Designing a nanobody against YbeD

The target was YbeD, a proposed lipoate regulatory protein from a Candidatus Manganitrophaceae bacterium; the sequence used may be one domain of it. The binding site lay across two neighboring helices and their adjoining loops, where nonpolar side chains sit among acidic ones.

Target sequence: MNLDDTDQRVLFTYPCEWTYKVIGYQESAIRQAISELVTEKSFEVSFSNKSSTKKYVSLSLDLVLENEEEREAIYMALKQHPAIKMVL

Starting nanobody: QVQLVESGGGLVQAGGSLRLSCAASGFTGTIYYPAWYRQAPGKEREWVAAILVLTGTTKYADSVKGRFTISRDNAKNTVYLQMNSLKPEDTAVYYCYVYSGRSYWGQGTQVTVSA

Modelled complex:
Amino acid sequence: MNLDDTDQRVLFTYPCEWTYKVIGYQESAIRQAISELVTEKSFEVSFSNKSSTKKYVSLSLDLVLENEEEREAIYMALKQHPAIKMVL
Amino acid sequence: QVQLVESGGGLVQAGGSLRLSCAASGFTGTIYYPAWYRQAPGKEREWVAAILVLTGTTKYADSVKGRFTISRDNAKNTVYLQMNSLKPEDTAVYYCYVYSGRSYWGQGTQVTVSA
């Protein structure tokens, strides 16, 4: 089920695999921020994209989330980190 | 050992106030997302309020905006939830939550608001 232009949200069954798109200026700084934040579970980080202006890079953070509260917590923790400019 | 201990729950009449506390101890890492959740009997657990620690921004569920205030005492490593103008619909077990490398939950404190 895709999230799109509607207000409706898909309820996920946990645990589930999840991908965050993590955007910032420097790939190494983003990777370091993720490693500092996600210390007690396995994750994978892969390069996803650079912006058309080459100003931003996007990385994919893949991990297994245990519940919706953890999903929200990791999202907010990433979003507030100074190396990270946007989280999708 | 890492612990979150809630206190301050109880029975109160509608229109009253309570202040919940969540004392965090034993954490060696950064606490990123202190939050309060609640669960009424027969309902799903719902998010109530949170602090974004690095910016100090507070966030609230629509059902509690204007009535509840989340705050933090960094020196005591304690998070508070001031609950004013309480309604029977606020009756629930209230849980403290933090994220620090992983999720941590308190045991919960009962809040009961009588008509």

All structures and binding changes here came from a computer model's assessment of predicted interfaces, not from experiments. Residues are numbered sequentially along each chain, not by an antibody scheme.

At the start, the nanobody's CDR1 and CDR2 loops faced the target's Met76, Ala77 and Gln80, while CDR3 reached its Leu37, Glu40, Ala73 and Ile74. Framework residues Tyr37, Arg45 and Trp105 met the target's Glu69. Every swap below was made in the nanobody, and each variant was compared with the parent sequence, meaning the best design up to that point.

1. Leu52Ile, in CDR2, was predicted to bind far more weakly. Leu52 had rested against the target's Met76 and Gln80, and with isoleucine the model could not place the nanobody reliably. Isoleucine is similarly nonpolar but branches closer to the backbone, which may have suited this version of the loop poorly. The contacts offered no firm explanation.

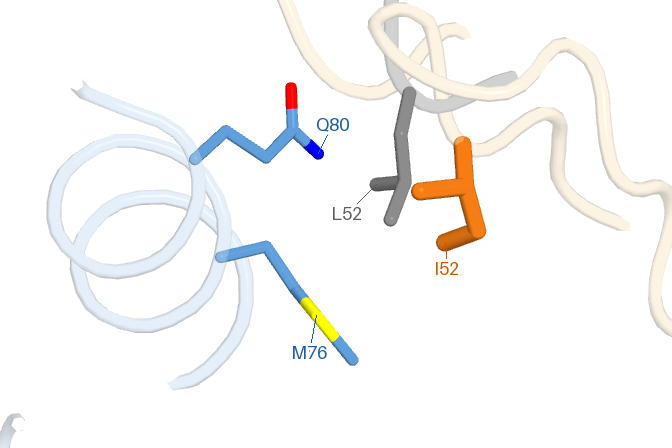
Leu52Ile beside target Met76 and Gln80, with the old side chain in gray, the new one in orange and target residues in blue. Here and below, any dashes link polar atoms that lie close in one sampled model; the text follows the consensus of the predictions, so the two can differ.

2. With Gly29Ser and Tyr32Leu in CDR1 and Ser103Gln in CDR3, predicted affinity increased. Ser103 had only grazed the target's Glu70, whereas the longer glutamine lay against it and hydrogen-bonded to its backbone and to target Asn67. Leu32 kept the backbone hydrogen bond to target Gln80, and Ser29 brushed target Thr39. Nanobody Tyr97 gained a bond to the target's Glu69 backbone, while Tyr99 lost one to its Leu37 backbone. Glutamine's reach was a plausible contributor, though no swap was tested alone. All three entered the parent sequence.

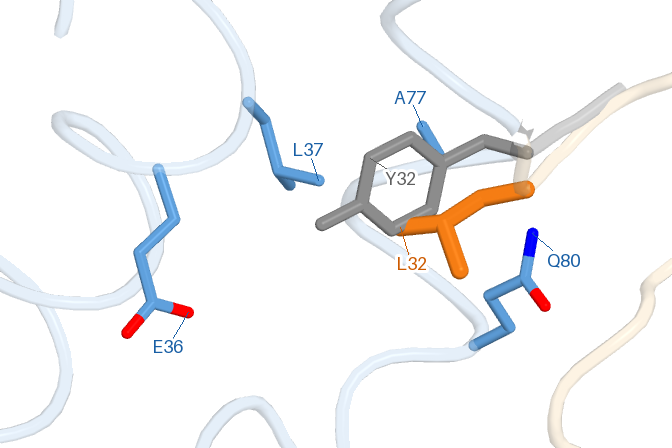
Tyr32Leu with target Glu36, Leu37, Ala77 and Gln80.

3. The calculation favored Pro34Met, in CDR1. Neither residue made steady contact with the target, but nanobody Tyr99 recovered its hydrogen bond to the target's Leu37 backbone and settled against target Ala77. The effect was presumably indirect, perhaps because replacing a rigid proline let nearby loops adjust. Met34 was carried forward.

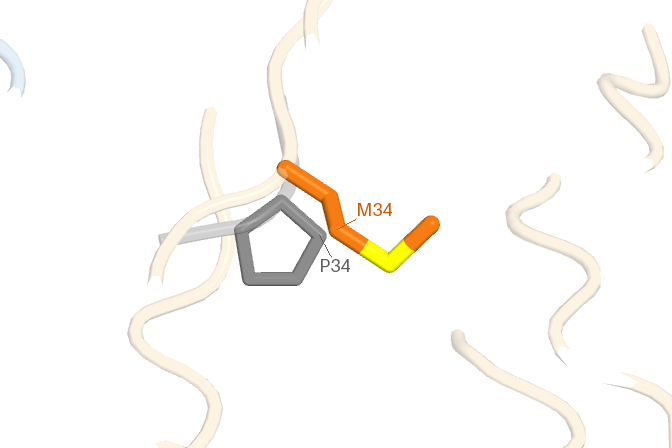
Pro34Met, with no target residue close enough to be drawn.

4. Leu54Tyr, in CDR2, was disfavored by the calculation. Like leucine, the tyrosine lay against target Gln80 and bonded to it through the backbone. However, nanobody Val53 lost its own bond to Gln80, and Tyr99 lost the contacts it had just gained. With these neighbors, the larger ring seemed to disturb the fit without finding new surface.

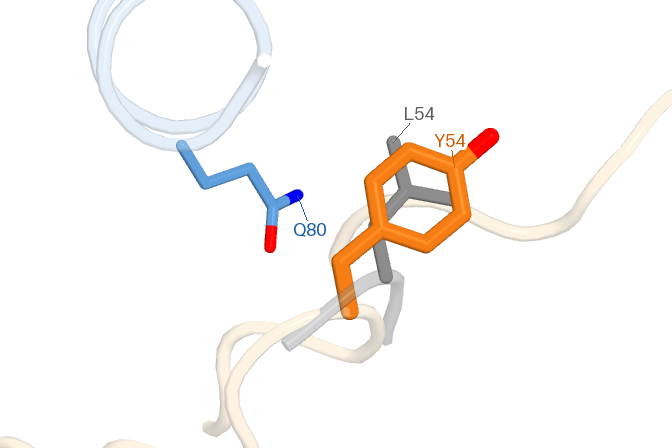
Leu54Tyr next to target Gln80.

5. A variant combining Ser29Ala, Leu52Gln, Lys59Pro and Tyr104Ile was predicted to bind more weakly. Gln52 hydrogen-bonded to the target's Met76 backbone but no longer lay against its Gln80. Pro59 removed a positive charge near target Lys79, yet gave up most of lysine's contact with Met76. Faint contacts at positions 29 and 104 vanished, as did the salt bridge from nanobody Arg45 to target Glu69. Together, the losses apparently outweighed the gains.

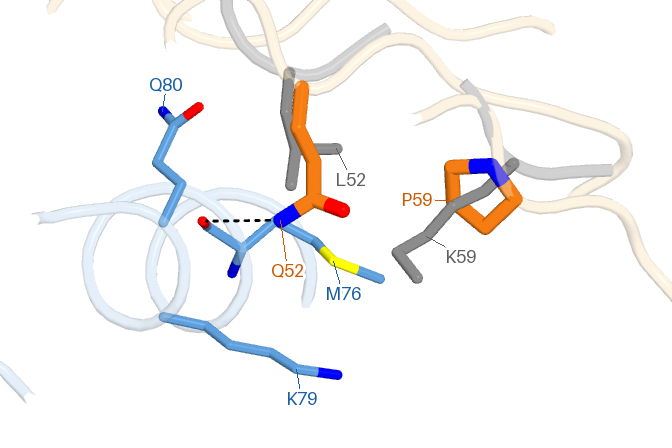
Leu52Gln and Lys59Pro with target Met76, Lys79 and Gln80.

6. Predicted affinity fell sharply with Tyr33Lys, Leu54Ser, Ser100His and Gln103Lys. No dependable complex emerged, so only the old contacts offered clues. Tyr33 had covered the target's Ala73 and Met76, a nonpolar patch that should suit a ring better than a charge. Serine offered less surface to target Gln80, and lysine could not reproduce the amide of Gln103. Any of these could have mattered.

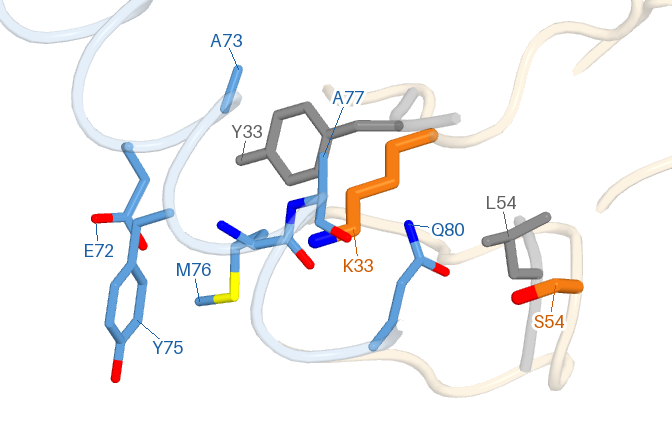
Tyr33Lys and Leu54Ser overlaid on the parent's pose, near target Ala73, Met76 and Gln80.

7. Leu54Tyr, Thr57Tyr and Arg102Ser together left predicted affinity about the same. Thr57 had made no lasting contact, but Tyr57 reached the target's Met76 and Gln80, while Tyr54 moved onto target Pro82. In exchange, nanobody positions 32, 53 and 54 lost their backbone bonds to Gln80, and Ser102 kept little of arginine's contact with target Glu40. New packing seemed to balance these losses, and the parent sequence stayed.

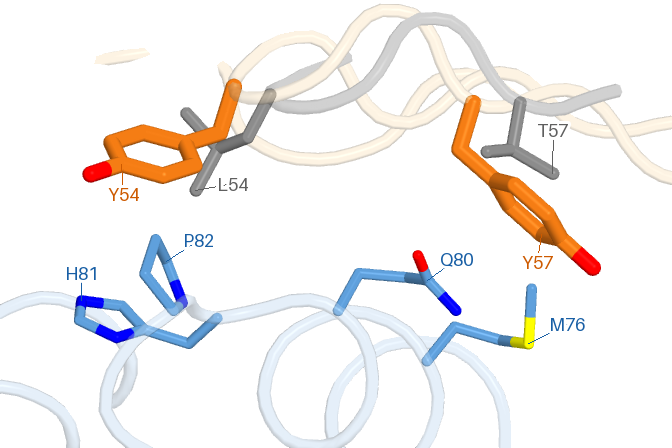
Leu54Tyr and Thr57Tyr with target Met76, Gln80, His81 and Pro82.

8. Leu54Asp lowered predicted affinity. The short, charged aspartate only skimmed target Gln80, and the backbone bonds to that residue from nanobody positions 32, 53 and 54 disappeared. A salt bridge from nanobody Arg102 to target Glu40 formed but did not compensate. The result suggested that position 54 needed nonpolar surface to stay seated.

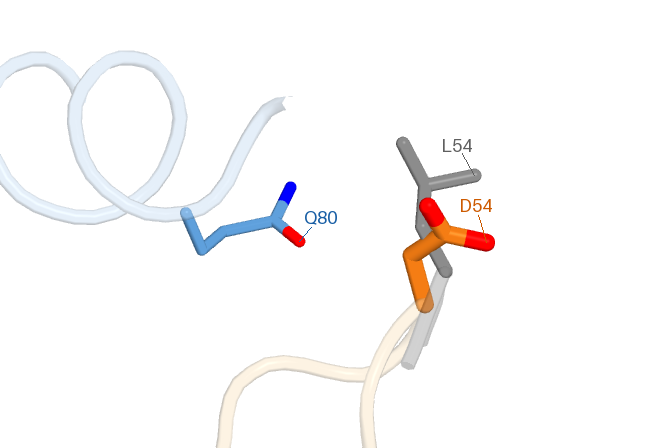
Leu54Asp next to target Gln80.

9. The calculation strongly disfavored Leu52Asn, Val53Pro, Thr57Ile and Gln103Ser. Asn52 hydrogen-bonded to target Gln80 and Ile57 leaned against it, but position 52 left target Met76. Proline has no backbone NH to donate, and position 53 lost its bond to Gln80, as did positions 32 and 54. Ser103 appeared too short to keep glutamine's bonds to target Asn67 and Glu70. Both ends of the interface thus lost contacts, despite a new bond from nanobody Tyr99 to Glu70.

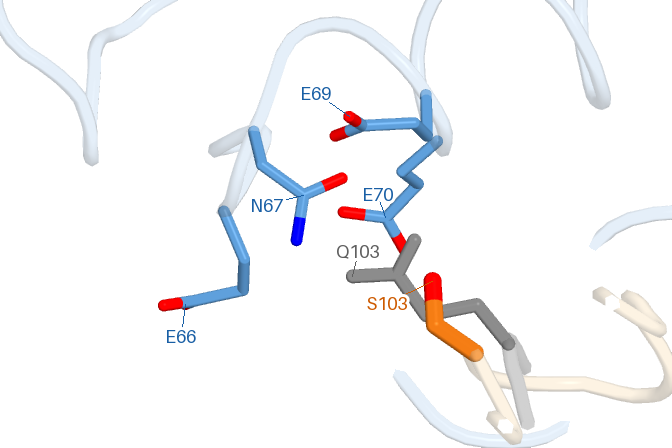
Gln103Ser with target Glu66, Asn67, Glu69 and Glu70.

10. Leu32Tyr, Leu52Asn, Thr57Ala and Gln103Ser gave a variant predicted to bind much more weakly. Tyr32 bonded to the target's Glu36 backbone but left its Ala77 and Gln80, and nanobody Val53 and Leu54 also lost their bonds to Gln80. Ala57 made no steady contact. Once again, Asn52 missed target Met76 and Ser103 lacked glutamine's hydrogen bonds, making those shared swaps suspects, although neither was isolated.

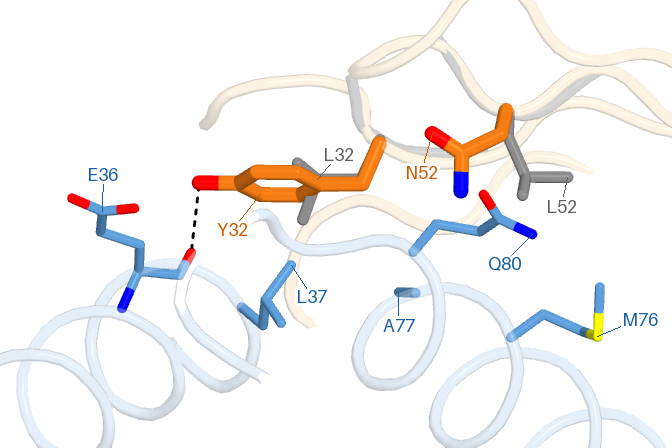
Leu32Tyr and Leu52Asn with target Glu36, Leu37, Met76, Ala77 and Gln80.

11. With Thr30Pro, Leu54Asp and Gln103Leu, predicted affinity dropped steeply. The model found no convincing binding arrangement. Asp54 had already been disfavored alone, and a leucine side chain at 103 cannot hydrogen-bond to target Asn67 or Glu70. Thr30 had no steady target contact, so any effect of proline there probably came through the shape of CDR1.

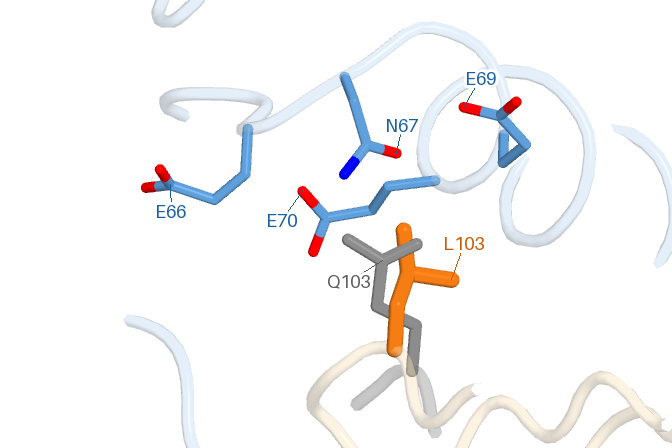
Gln103Leu with target Glu66, Asn67, Glu69 and Glu70.

12. The combination of Leu32Glu, Leu54Ile, Thr55Ser and Tyr99Phe was heavily disfavored by the calculation. Its placement on the target was uncertain. Glu32 put a charge where leucine had met the target's nonpolar Leu37 and Ala77, with acidic Glu36 nearby. Phe99 lacked the hydroxyl that lets tyrosine bond to the Leu37 backbone. Both were plausible costs, but the subtler swaps at 54 and 55, beside target Gln80, could also have contributed.

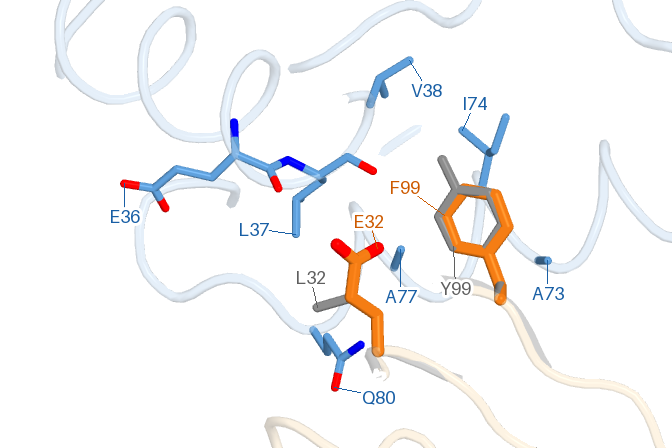
Tyr99Phe and Leu32Glu overlaid on the parent's pose, near target Glu36, Leu37, Ala73, Ile74 and Ala77.

13. Leu52Pro, Tyr99Arg, Gly101Asp and Tyr104Arg produced a large decrease in predicted affinity. The model could not settle on a complex. Tyr99 had covered the target's Ala73, Ile74 and Ala77, an unpromising place for arginine's charge. Gly101 had shared a backbone hydrogen bond with target Glu40, which aspartate might repel, and Pro52 may have distorted CDR2. The individual effects could not be separated.

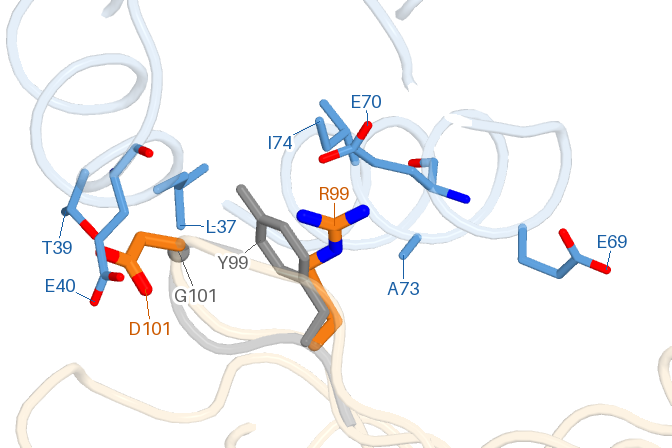
Tyr99Arg and Gly101Asp overlaid on the parent's pose, near target Leu37, Glu40, Ala73 and Ile74.

14. A variant carrying Leu52Ile, Leu54Tyr, Thr57Tyr and Arg102Ser was predicted to bind more tightly. Ile52 and Tyr57 both lay against target Met76 and Gln80. Tyr54 now nestled among the target's Leu37, Ala77 and His81 and hydrogen-bonded to the Ala77 backbone. This apparently outweighed the lost backbone bonds to Gln80 and the reduced contact of Ser102 with target Glu40. The only difference from variant 7 was Ile52, so a swap that was strongly disfavored alone helped here, possibly by steering Tyr54 into place. All four swaps joined the parent sequence.

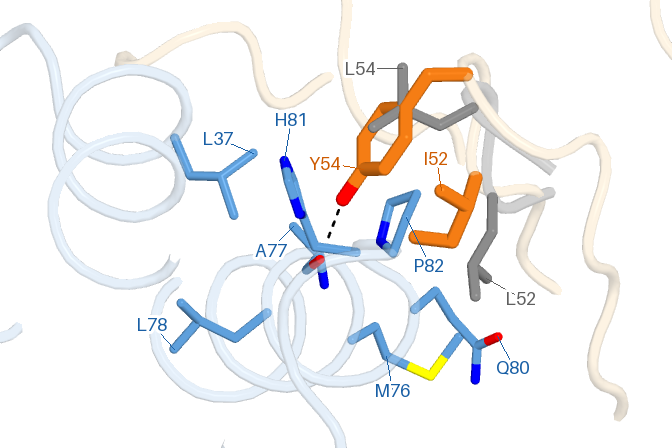
Leu54Tyr and Leu52Ile with target Leu37, Met76, Ala77, Gln80 and His81.

15. Tyr97Arg, in CDR3, was predicted to bind far more weakly. Tyr97 had lain across the target's Glu69 and Ala73 and hydrogen-bonded to the Glu69 backbone; with arginine, no trustworthy complex was found. A positive charge might look attractive beside target Glu69 and Glu70, but this single swap suggested that the ring's fit and its hydroxyl mattered more.

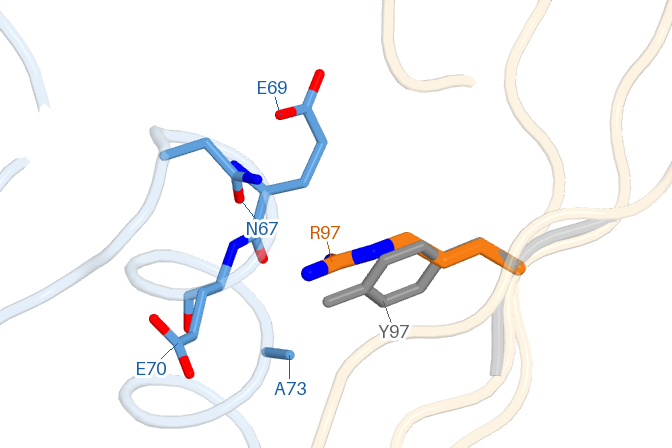
Tyr97Arg overlaid on the parent's pose, with target Asn67, Glu69, Glu70 and Ala73.

16. Predicted affinity decreased greatly with Ile52Asp, Tyr54Asp, Tyr57Ala and Gln103Ser. The nanobody's position became unclear. These swaps stripped away the CDR2 side chains covering the target's Leu37, Met76, Ala77 and Gln80, and put negative charges against a largely nonpolar surface, where shedding water would be costly. Removing the amide at 103 probably added to the loss.

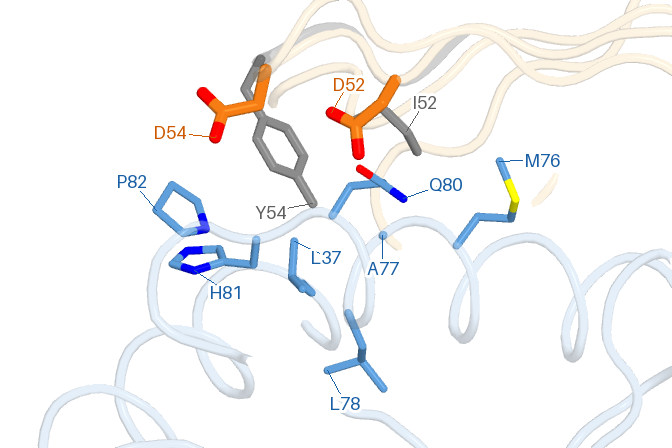
Tyr54Asp and Ile52Asp overlaid on the parent's pose, near target Leu37, Met76, Ala77, Gln80 and His81.

17. Tyr33Arg, Tyr57Phe, Tyr97Lys and Ser102Ile were strongly disfavored as a group. The model gave no reliable structure for the pair. Tyr33 and Tyr97 had both contacted target Ala73, and replacing them with flexible, charged chains echoed variants 6 and 15. That seemed a likelier cause than the milder change at 57 or the swap at lightly engaged 102, though this remained an inference.

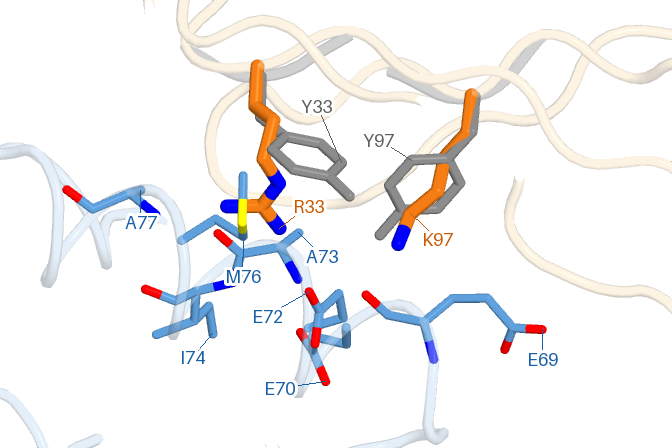
Tyr33Arg and Tyr97Lys overlaid on the parent's pose, near target Glu69, Glu72, Ala73 and Met76.

The best design overall was variant 14, which carried Gly29Ser, Tyr32Leu, Pro34Met, Leu52Ile, Leu54Tyr, Thr57Tyr, Arg102Ser and Ser103Gln. It was predicted to bind far more tightly than the starting nanobody, and its interface was modelled with confidence.

Final nanobody: QVQLVESGGGLVQAGGSLRLSCAASGFTSTILYMAWYRQAPGKEREWVAAIIVYTGYTKYADSVKGRFTISRDNAKNTVYLQMNSLKPEDTAVYYCYVYSGSQYWGQGTQVTVSA

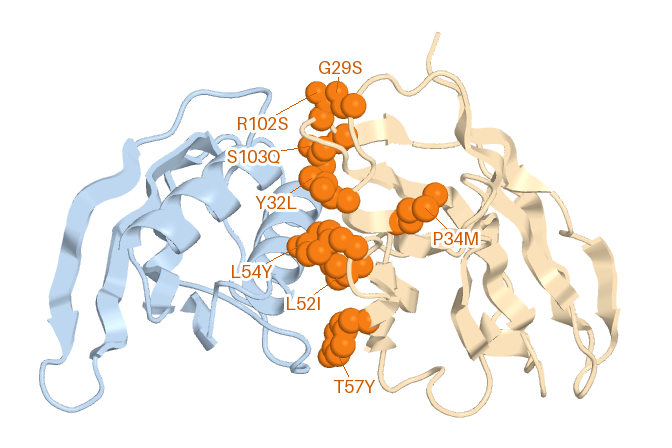
The whole final complex, with the target in pale blue, the nanobody in pale orange and side chains that differ from the start as orange spheres.

For this target, the predictions favor aromatic and aliphatic side chains over the helical surface. Nanobody Tyr33, Tyr97 and Tyr99 surrounded target Ala73, with the latter two also hydrogen-bonding to the target's backbone. In CDR2, Ile52, Tyr54 and Tyr57 covered the target's Leu37, Met76, Ala77, Gln80 and His81. They are best treated as a set, since Ile52 and Tyr54 were each disfavored alone. Nanobody Leu32 added contact with target Leu37, and Met34 helped without touching the target.

At the acidic end, the favored designs had a long, neutral hydrogen-bonding residue, Gln103, reaching target Asn67 and Glu70, and kept framework Tyr37, Arg45 and Trp105 around target Glu69. The predictions argue against trading the central tyrosines for charges, even beside acidic target residues, and against aspartate at 54. Polar residues at 52 and replacements for Gln103 also fared poorly, though only ever in combination with other swaps.